The target is an archaeal glutaredoxin family protein.

Target sequence: MRFVLYQMETCPFCKHFRRMFFRDVPDGETVMLSGHEDPGWIEYSLDYVPTVIAYDEEGREADRLGAERLVGINRDRWEEWKDRVMKES

Starting nanobody (VHH) sequence, numbered sequentially along the chain: QVQLQESGGGLVQAGGSLRLSCKASGIILSDAVVTWYRQAPGKERELVALINRRGRTYTVDSVKGRFTISRDNVQNTVYLEMNNLKPEDTAVYYCNARRGPPGEQYWGQGTQVTVSS

This is the structural model for those sequences.
Amino acid sequence: MRFVLYQMETCPFCKHFRRMFFRDVPDGETVMLSGHEDPGWIEYSLDYVPTVIAYDEEGREADRLGAERLVGINRDRWEEWKDRVMKES
Amino acid sequence: QVQLQESGGGLVQAGGSLRLSCKASGIILSDAVVTWYRQAPGKERELVALINRRGRTYTVDSVKGRFTISRDNVQNTVYLEMNNLKPEDTAVYYCNARRGPPGEQYWGQGTQVTVSS
């Protein structure tokens, strides 16, 4: 599995989550969106940031974990989702 | 393996229209994000339009209202319909397809569009 974090510089939830993401996935990748007008919102079908997408060995999206509006991604959601996705790989 | 082939380029007068095609083999374009880029002489390659797997589109401001991206899933082809062409639109146009993470992508060889005044 390859994990990619999609984030935005001005997003406080992204700043907090980024530290947790790289702690658990030190070789993870990230994409920084420049703002709400960034083509990445359409390109990656993003509704919220932060969003983590897991890709399989063939580069297909296996699953994603997105922030909830005005809440972000808390530790319990992240750890439960990550552990499930890693067992399925 | 994966091949993308652009066609439909050529010489056209300002105000004219062209339709570019990107036909694929070895990849299903409805499972990919397809992006048209262009590169004018002496300039960096720039994004023009994209269509995602769900059929949503993005078009840069400089061509908004003039260019339309679309996909034909039966023909496995993506189009760029270009209307009201301007000399500033003169460039080599490239088709790009990506199925997954950023960096795993395929390119066509490009098609020349020349708009004369």

Every structure and binding effect described here is a computational prediction, not a measurement.

## Step 1: Arg99→Lys and Pro102→Ala

Both mutations lie in the binder's CDR3, where Arg99 grazes target Gly59 and Pro102 rests against target Val4, Val31 and Tyr44. Judged against the parent (the best design so far, here the starting sequence), the pair confers diminished predicted binding.

The variant has no reliable bound structure and is set aside. Alanine may cover the hydrophobic patch less fully than proline and leave the loop more flexible, though the lysine could also contribute.

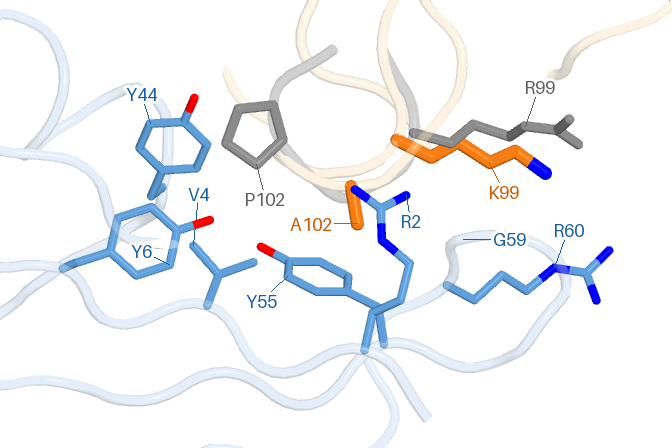
Pro102→Ala and Arg99→Lys, with old side chains in gray, new ones in orange, and target residues including Val4, Tyr44 and Gly59 in blue. Throughout, dashed lines are the polar contacts of just the one model drawn; a bond that most other predictions lack is treated as absent in the text.

## Step 2: Tyr58→Phe and Arg99→Leu

Tyr58 in CDR2 lies against target Pro39 and Ile42, while binder Arg99 only brushes target Gly59. With these mutations, the binder's predicted affinity rises, and the variant becomes the parent.

Phe58 keeps the same partners, Leu99 remains peripheral, and framework Leu47 gains contact with target Pro39. The tyrosine hydroxyl appears dispensable on this nonpolar surface, but the gain cannot be assigned to either mutation alone.

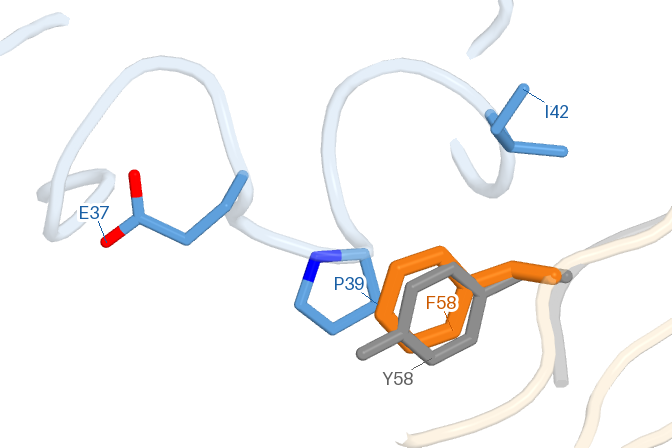
Tyr58→Phe beside target Glu37, Pro39 and Ile42.

## Step 3: Val33→Lys and Pro102→Phe

Val33 in CDR1 contacts target Glu43, and binder Pro102 sits on target Val4, Val31 and Tyr44. Per the model, binding moves sharply downward relative to the parent, which is retained.

No dependable complex emerges. Lysine could in principle pair with Glu43, but it may be too long for this position, and phenylalanine may overfill the space that proline occupies.

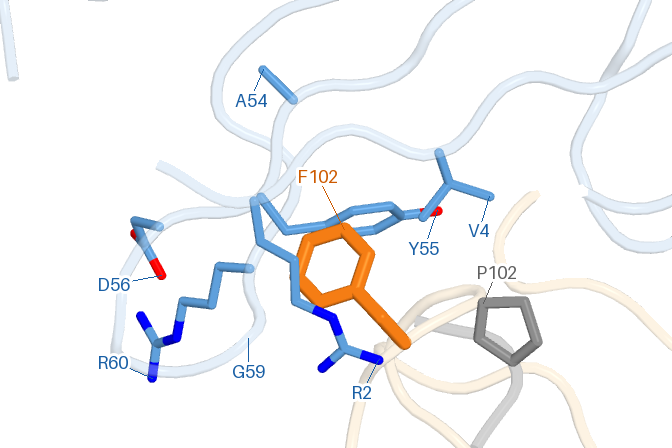
Pro102→Phe with target Arg2, Val4, Tyr55 and Gly59.

## Step 4: Val33→His and Leu50→Asn

Binder Val33 and CDR2 residue Leu50 both touch target Glu43, and Leu50 also meets the neighbouring Ile42. Given these mutations, the binder is expected to bind far worse, so neither is kept.

The model cannot place the variant with confidence. Asparagine probably gives up leucine's nonpolar contact with the target helix, while histidine may crowd the same area.

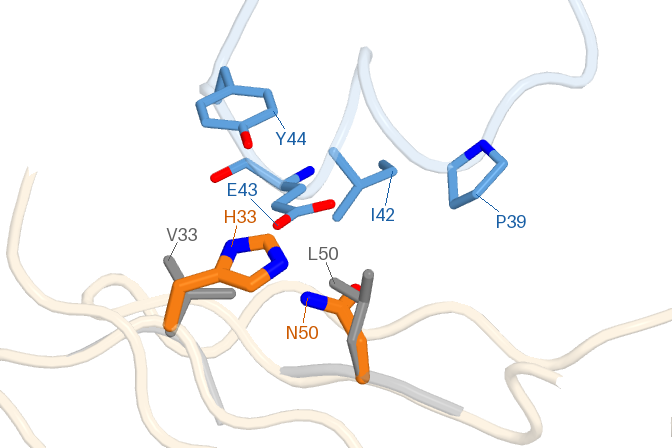
Leu50→Asn and Val33→His with target Pro39, Ile42, Glu43 and Tyr44.

## Step 5: Arg54→Lys and Arg98→Tyr

Arg54 in CDR2 touches target Ser45, and Arg98 in CDR3 lies against target Glu43 and forms a salt bridge with it. The variant's predicted affinity decreases greatly, and the parent stands.

Its binding geometry is unresolved. Tyrosine cannot supply the positive charge that pairs with Glu43, which makes it a likelier cause than the conservative change at position 54.

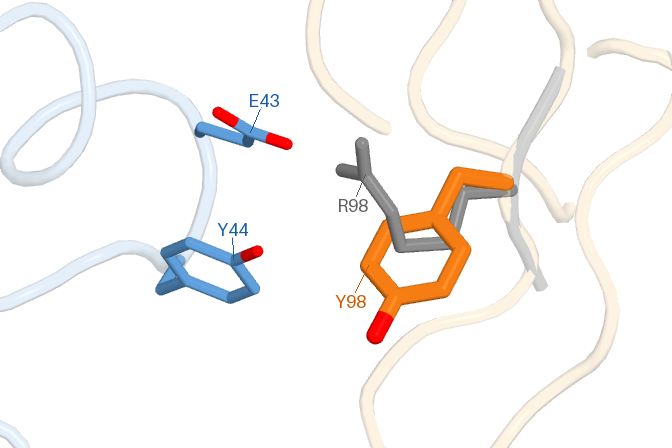
Arg98→Tyr beside target Glu43 and Tyr44.

## Step 6: Leu50→Gln and Asn52→Ile

In CDR2, Leu50 contacts target Ile42 and Glu43, while Asn52 rests on Ile42 and hydrogen-bonds to its backbone. Compared with the parent, the pair confers much weaker modelled binding and is dropped.

No trustworthy bound arrangement is found. An isoleucine side chain cannot make that hydrogen bond, and glutamine puts a polar amide against a hydrophobic target residue, so either could account for the loss.

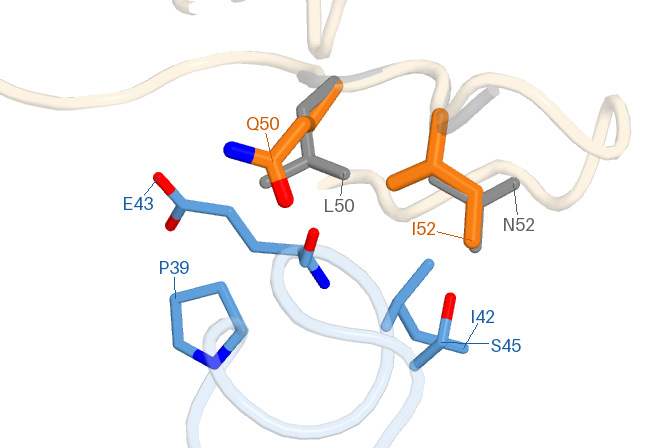
Leu50→Gln and Asn52→Ile with target Pro39, Ile42, Glu43 and Ser45.

## Step 7: Thr57→Val and Gln105→Arg

Thr57 in CDR2 makes only glancing contact with target Ile42, and Gln105 in CDR3 has no steady partner on the target. Through these mutations the binder's computed affinity rises, and both are carried forward.

Arg105 forms a salt bridge with target Glu43, Val57 stays marginal, and binder Pro102 now also reaches target Tyr6. The added charge pairing is the most plausible source of the gain, although it is not tested separately.

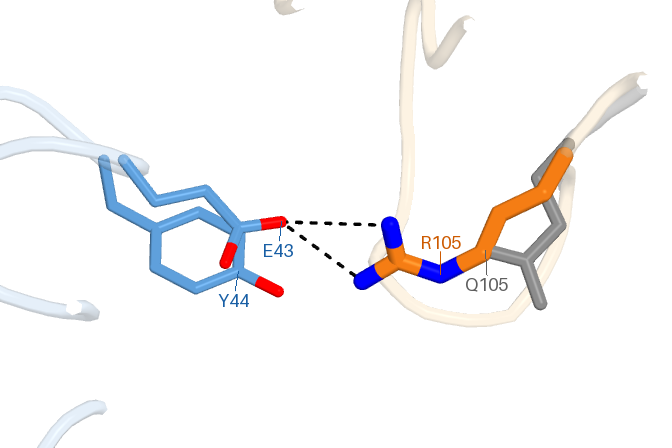
Gln105→Arg beside target Glu43 and Tyr44.

## Step 8: Arg56→Ile and Arg98→Lys

Arg56 in CDR2 leans on target Ile42. Binder Arg98 forms a salt bridge with target Glu43, hydrogen-bonds to its backbone and touches target Tyr44. In the model, binding moves downward, leaving the parent in place.

Ile56 still meets Ile42. Lys98 keeps the salt bridge and hydrogen-bonds to Tyr44, but loses the bond to the Glu43 backbone. Elsewhere, binder Arg105 loses its salt bridge and Pro102 loses contact with Tyr44. Arginine's broad guanidinium group may organize this network in a way that charge alone cannot.

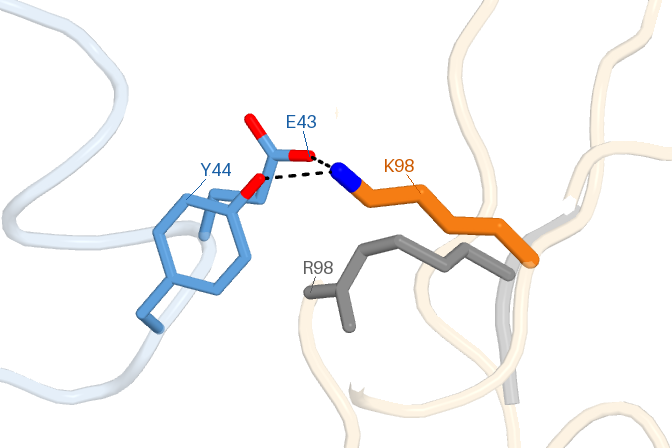
Arg98→Lys beside target Glu43 and Tyr44.

## Step 9: Gly100→Ala and Pro101→Asn

In CDR3, Gly100 skims target Tyr55 and Gly59, while Pro101 packs against both and against target Arg2. A binder carrying these mutations is expected to bind much more weakly, and they are discarded.

The variant's position on the target is uncertain. Glycine may permit a backbone turn that alanine disfavors, and asparagine may be too polar to replace proline against the Tyr55 ring.

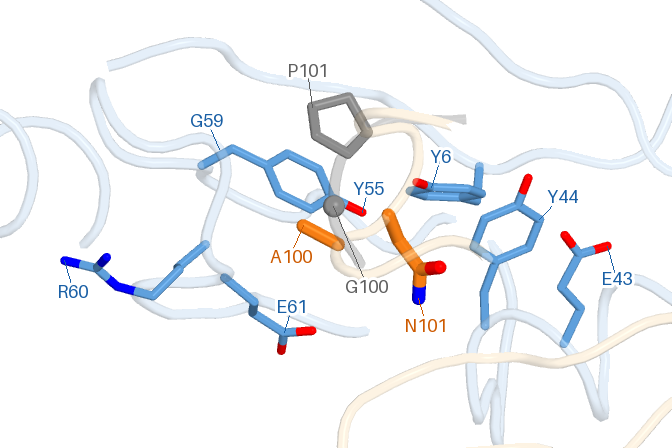
Pro101→Asn and Gly100→Ala with target Tyr44, Tyr55, Gly59 and Arg60.

## Step 10: Leu50→Lys and Pro101→Arg

Binder Leu50 adjoins target Ile42 and Glu43, and binder Pro101 adjoins target Arg2, Tyr55 and Gly59. The variant's modelled affinity decreases steeply, so the parent is unchanged.

No convincing complex is obtained. Both mutations put charge where a nonpolar side chain packed, and Arg101 may also be repelled by target Arg2.

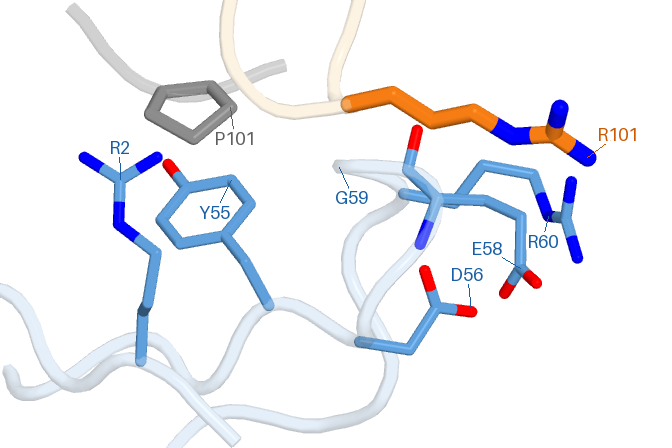
Pro101→Arg with target Arg2, Tyr55, Glu58 and Gly59.

## Step 11: Val33→Lys and Phe58→Leu

Binder Val33 touches target Glu43, and the ring of binder Phe58 covers target Pro39 and Ile42. Set against the parent, the pair confers greatly diminished predicted binding and is not adopted.

The new contacts cannot be read reliably. Lysine at position 33 again accompanies a large loss, consistent with limited room, though leucine may also cover the helix less well than an aromatic ring.

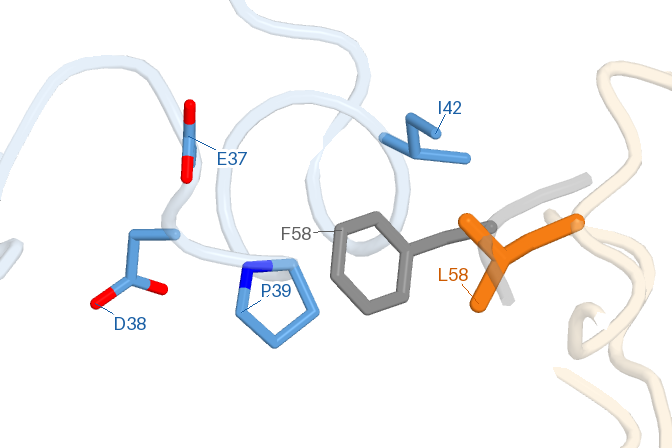
Phe58→Leu with target Glu37, Asp38, Pro39 and Ile42.

## Step 12: Asn52→Leu and Pro101→Tyr

Binder Asn52 contacts target Ile42 and hydrogen-bonds to its backbone and to target Ser45. Binder Pro101 lies on target Arg2, Tyr55 and Gly59. With both replaced, predicted affinity falls far below that of the parent, which is kept.

The model settles on no clear binding mode. Leucine resembles asparagine in size but lacks its hydrogen-bonding amide, and tyrosine may be too bulky for position 101.

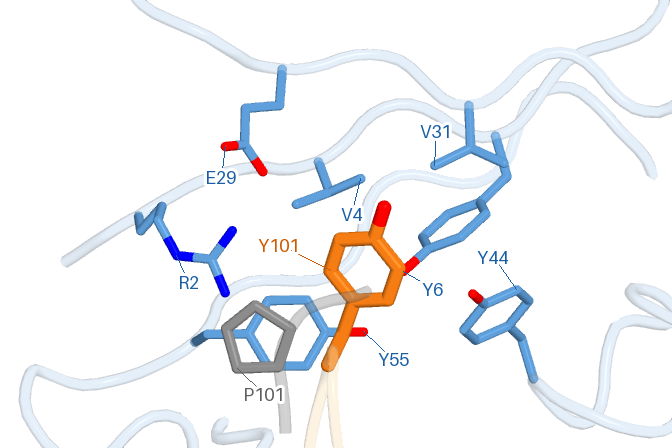
Pro101→Tyr with target Arg2, Val4, Tyr44 and Tyr55.

## Step 13: Gly100→Ala and Glu104→Phe

In CDR3, Gly100 lightly touches target Tyr55 and Gly59, and Glu104 forms a salt bridge with target Arg2. Computed binding moves steeply downward, and neither mutation is retained.

The bound structure is poorly defined. Phenylalanine cannot form the salt bridge, and alanine may strain the loop, but their effects cannot be separated.

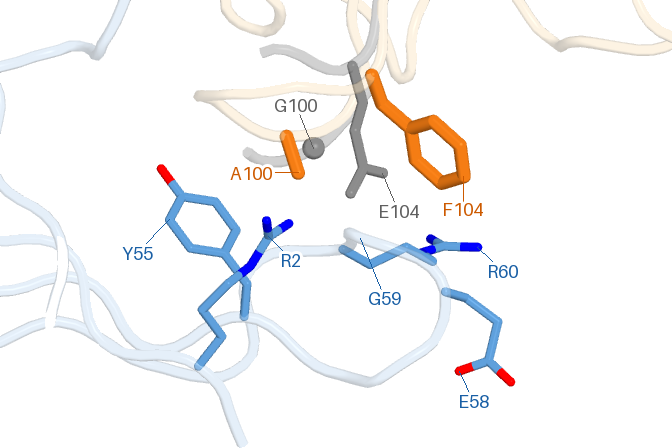
Gly100→Ala and Glu104→Phe with target Arg2, Tyr55, Glu58 and Gly59.

## Step 14: Val33→Ala and Pro101→Leu

Binder Val33 sits against target Glu43, and binder Pro101 against target Arg2, Tyr55 and Gly59. Given these mutations, the binder is predicted to bind far better, and the variant becomes the parent.

Leu101 keeps proline's partners and adds a backbone-to-backbone hydrogen bond with Gly59. Ala33 now only grazes Glu43, while binder Asn52 gains contact with that glutamate and binder Leu99 with target Arg60.

Unlike proline, leucine has a backbone NH to donate, which may explain the new bond. Asparagine, arginine and tyrosine have one too, yet each appeared here in a variant with a large predicted loss, so an aliphatic side chain of suitable size may also matter. The smaller Ala33 could help by letting CDR2 settle closer, and the credit cannot be divided.

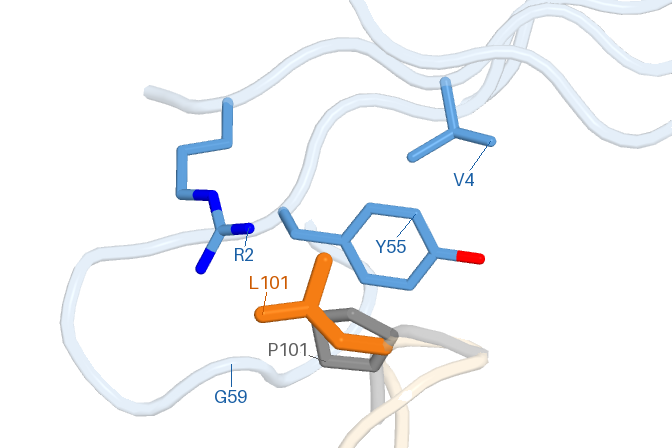
Pro101→Leu with target Arg2, Val4, Tyr55 and Gly59.

## Step 15: Gly100→Ala and Pro102→Thr

Binder Gly100 brushes target Tyr55, Gly59 and Arg60, while binder Pro102 nestles among target Val4, Tyr6, Val31 and Tyr44. The variant's computed affinity decreases sharply, and it is set aside.

No secure placement is found. Threonine brings a hydroxyl to a largely hydrophobic patch. Every variant with Ala100 has also fared very poorly, which suggests a need for glycine, although a second mutation is always present.

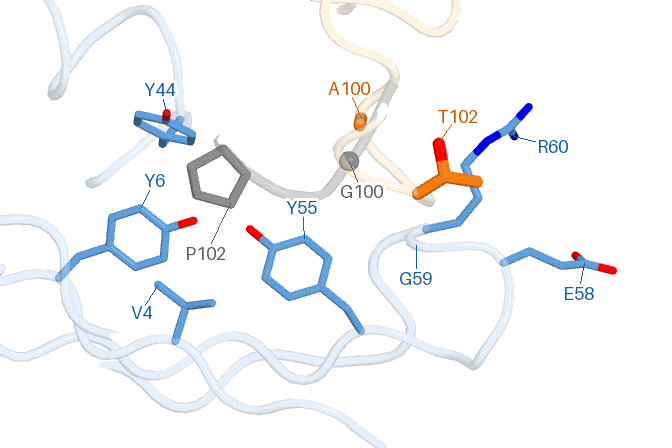
Pro102→Thr and Gly100→Ala with target Val4, Tyr6, Tyr44, Tyr55 and Gly59.

## Step 16: Leu50→Met and Glu104→Arg

Binder Leu50 spans target Pro39, Ile42 and Glu43, and binder Glu104 pairs with target Arg2. Relative to the parent, the mutations confer weaker predicted binding and are not carried forward.

Met50 retains Ile42 and Glu43 but loses Pro39. Arg104 trades the salt bridge for a hydrogen bond to the backbone of target Glu58. Binder Asn52, Leu99 and Pro102 lose contact with target Glu43, Arg60 and Tyr6, respectively, and binder Arg54 comes near the like-charged target Arg64. These scattered changes suggest a shift in how the whole binder is seated.

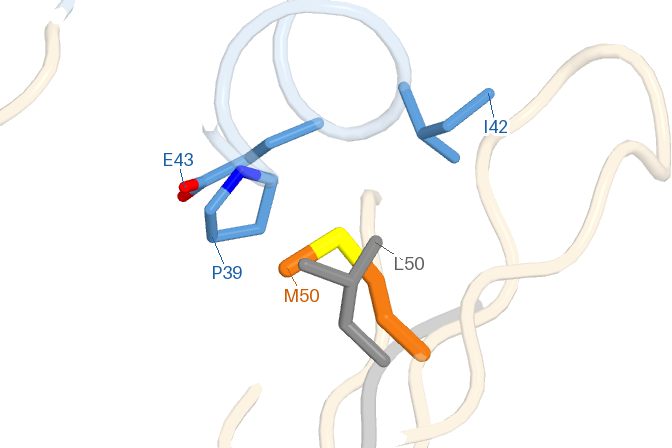
Leu50→Met beside target Pro39, Ile42 and Glu43.

## Step 17: Asn52→Ile and Leu99→Asp

Binder Asn52 touches target Ile42 and Glu43 and hydrogen-bonds to Ser45 and the Ile42 backbone. Binder Leu99 lies along target Arg60. When both are changed, modelled affinity falls substantially, and the parent remains.

The complex cannot be modelled with confidence. Loss of the Asn52 hydrogen bonds is again a likely cause. Aspartate might pair with Arg60, but any such benefit does not rescue this variant.

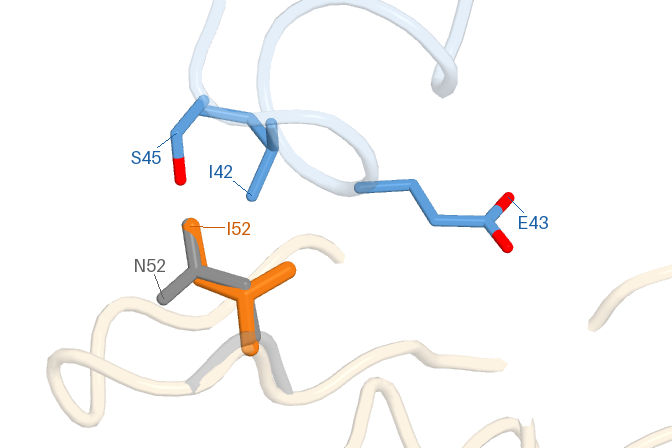
Asn52→Ile beside target Ile42, Glu43 and Ser45.

## Step 18: Leu50→Arg and Arg98→Lys

Binder Leu50 contacts target Pro39, Ile42 and Glu43. Binder Arg98 lies against target Glu43 and Tyr44, engaging both the charge and the backbone of the glutamate. According to the model, binding moves far downward, and the parent is retained.

No reliable structure results. The loss exceeds that in step 8, which also contained Lys98, suggesting an added cost from a long, charged residue at position 50, although the parents differ.

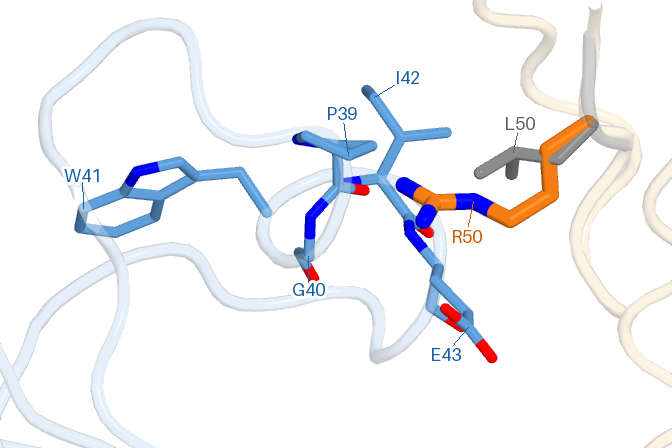
Leu50→Arg with target Pro39, Trp41, Ile42 and Glu43.

## Final design and target preferences

The best design overall comes from step 14 and is predicted to bind far better than the starting nanobody, with a confidently modelled interface. It carries Val33→Ala, Thr57→Val, Tyr58→Phe, Arg99→Leu, Pro101→Leu and Gln105→Arg.

Final sequence: QVQLQESGGGLVQAGGSLRLSCKASGIILSDAAVTWYRQAPGKERELVALINRRGRVFTVDSVKGRFTISRDNVQNTVYLEMNNLKPEDTAVYYCNARLGLPGERYWGQGTQVTVSS

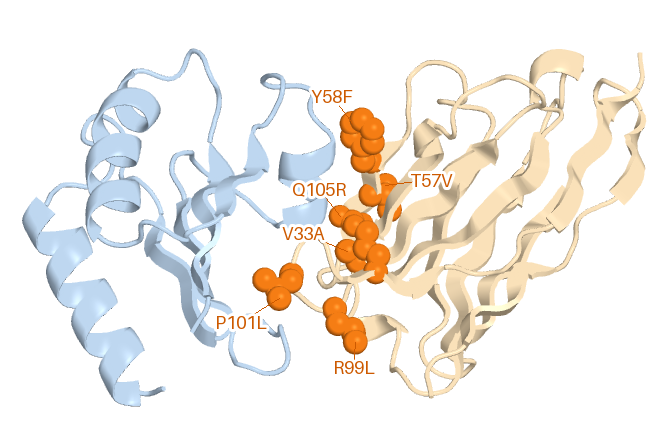
The whole final complex, with the target in pale blue, the binder in pale orange and side chains that differ from the start as orange spheres.

Because all mutations come in pairs, preferences at single positions are inferences. Along the target helix bearing Pro39, Ile42, Glu43 and Tyr44, the predictions favor nonpolar cover from binder Leu47, Leu50 and Phe58, with a small residue at position 33. They also favor Asn52, whose amide can bond to the target's Ile42 backbone and Ser45, and arginines at binder positions 98 and 105 to pair with Glu43.

On the target's strands and adjoining loop, the predictions favor a CDR3 with leucine at 99 against Arg60, glycine at 100, and leucine at 101 against Arg2, Tyr55 and Gly59, with a backbone hydrogen bond to the last. Binder Pro102 suits the patch formed by target Val4, Tyr6, Val31 and Tyr44, and binder Glu104 complements target Arg2.

In the binder, the predictions disfavor large polar residues at 33, polar or charged residues at 50, hydrophobic replacements for Asn52, and polar or aromatic residues at 101. They also disfavor every tested replacement of Gly100, Pro102, Glu104 and Arg98, including the charge-preserving Arg98→Lys.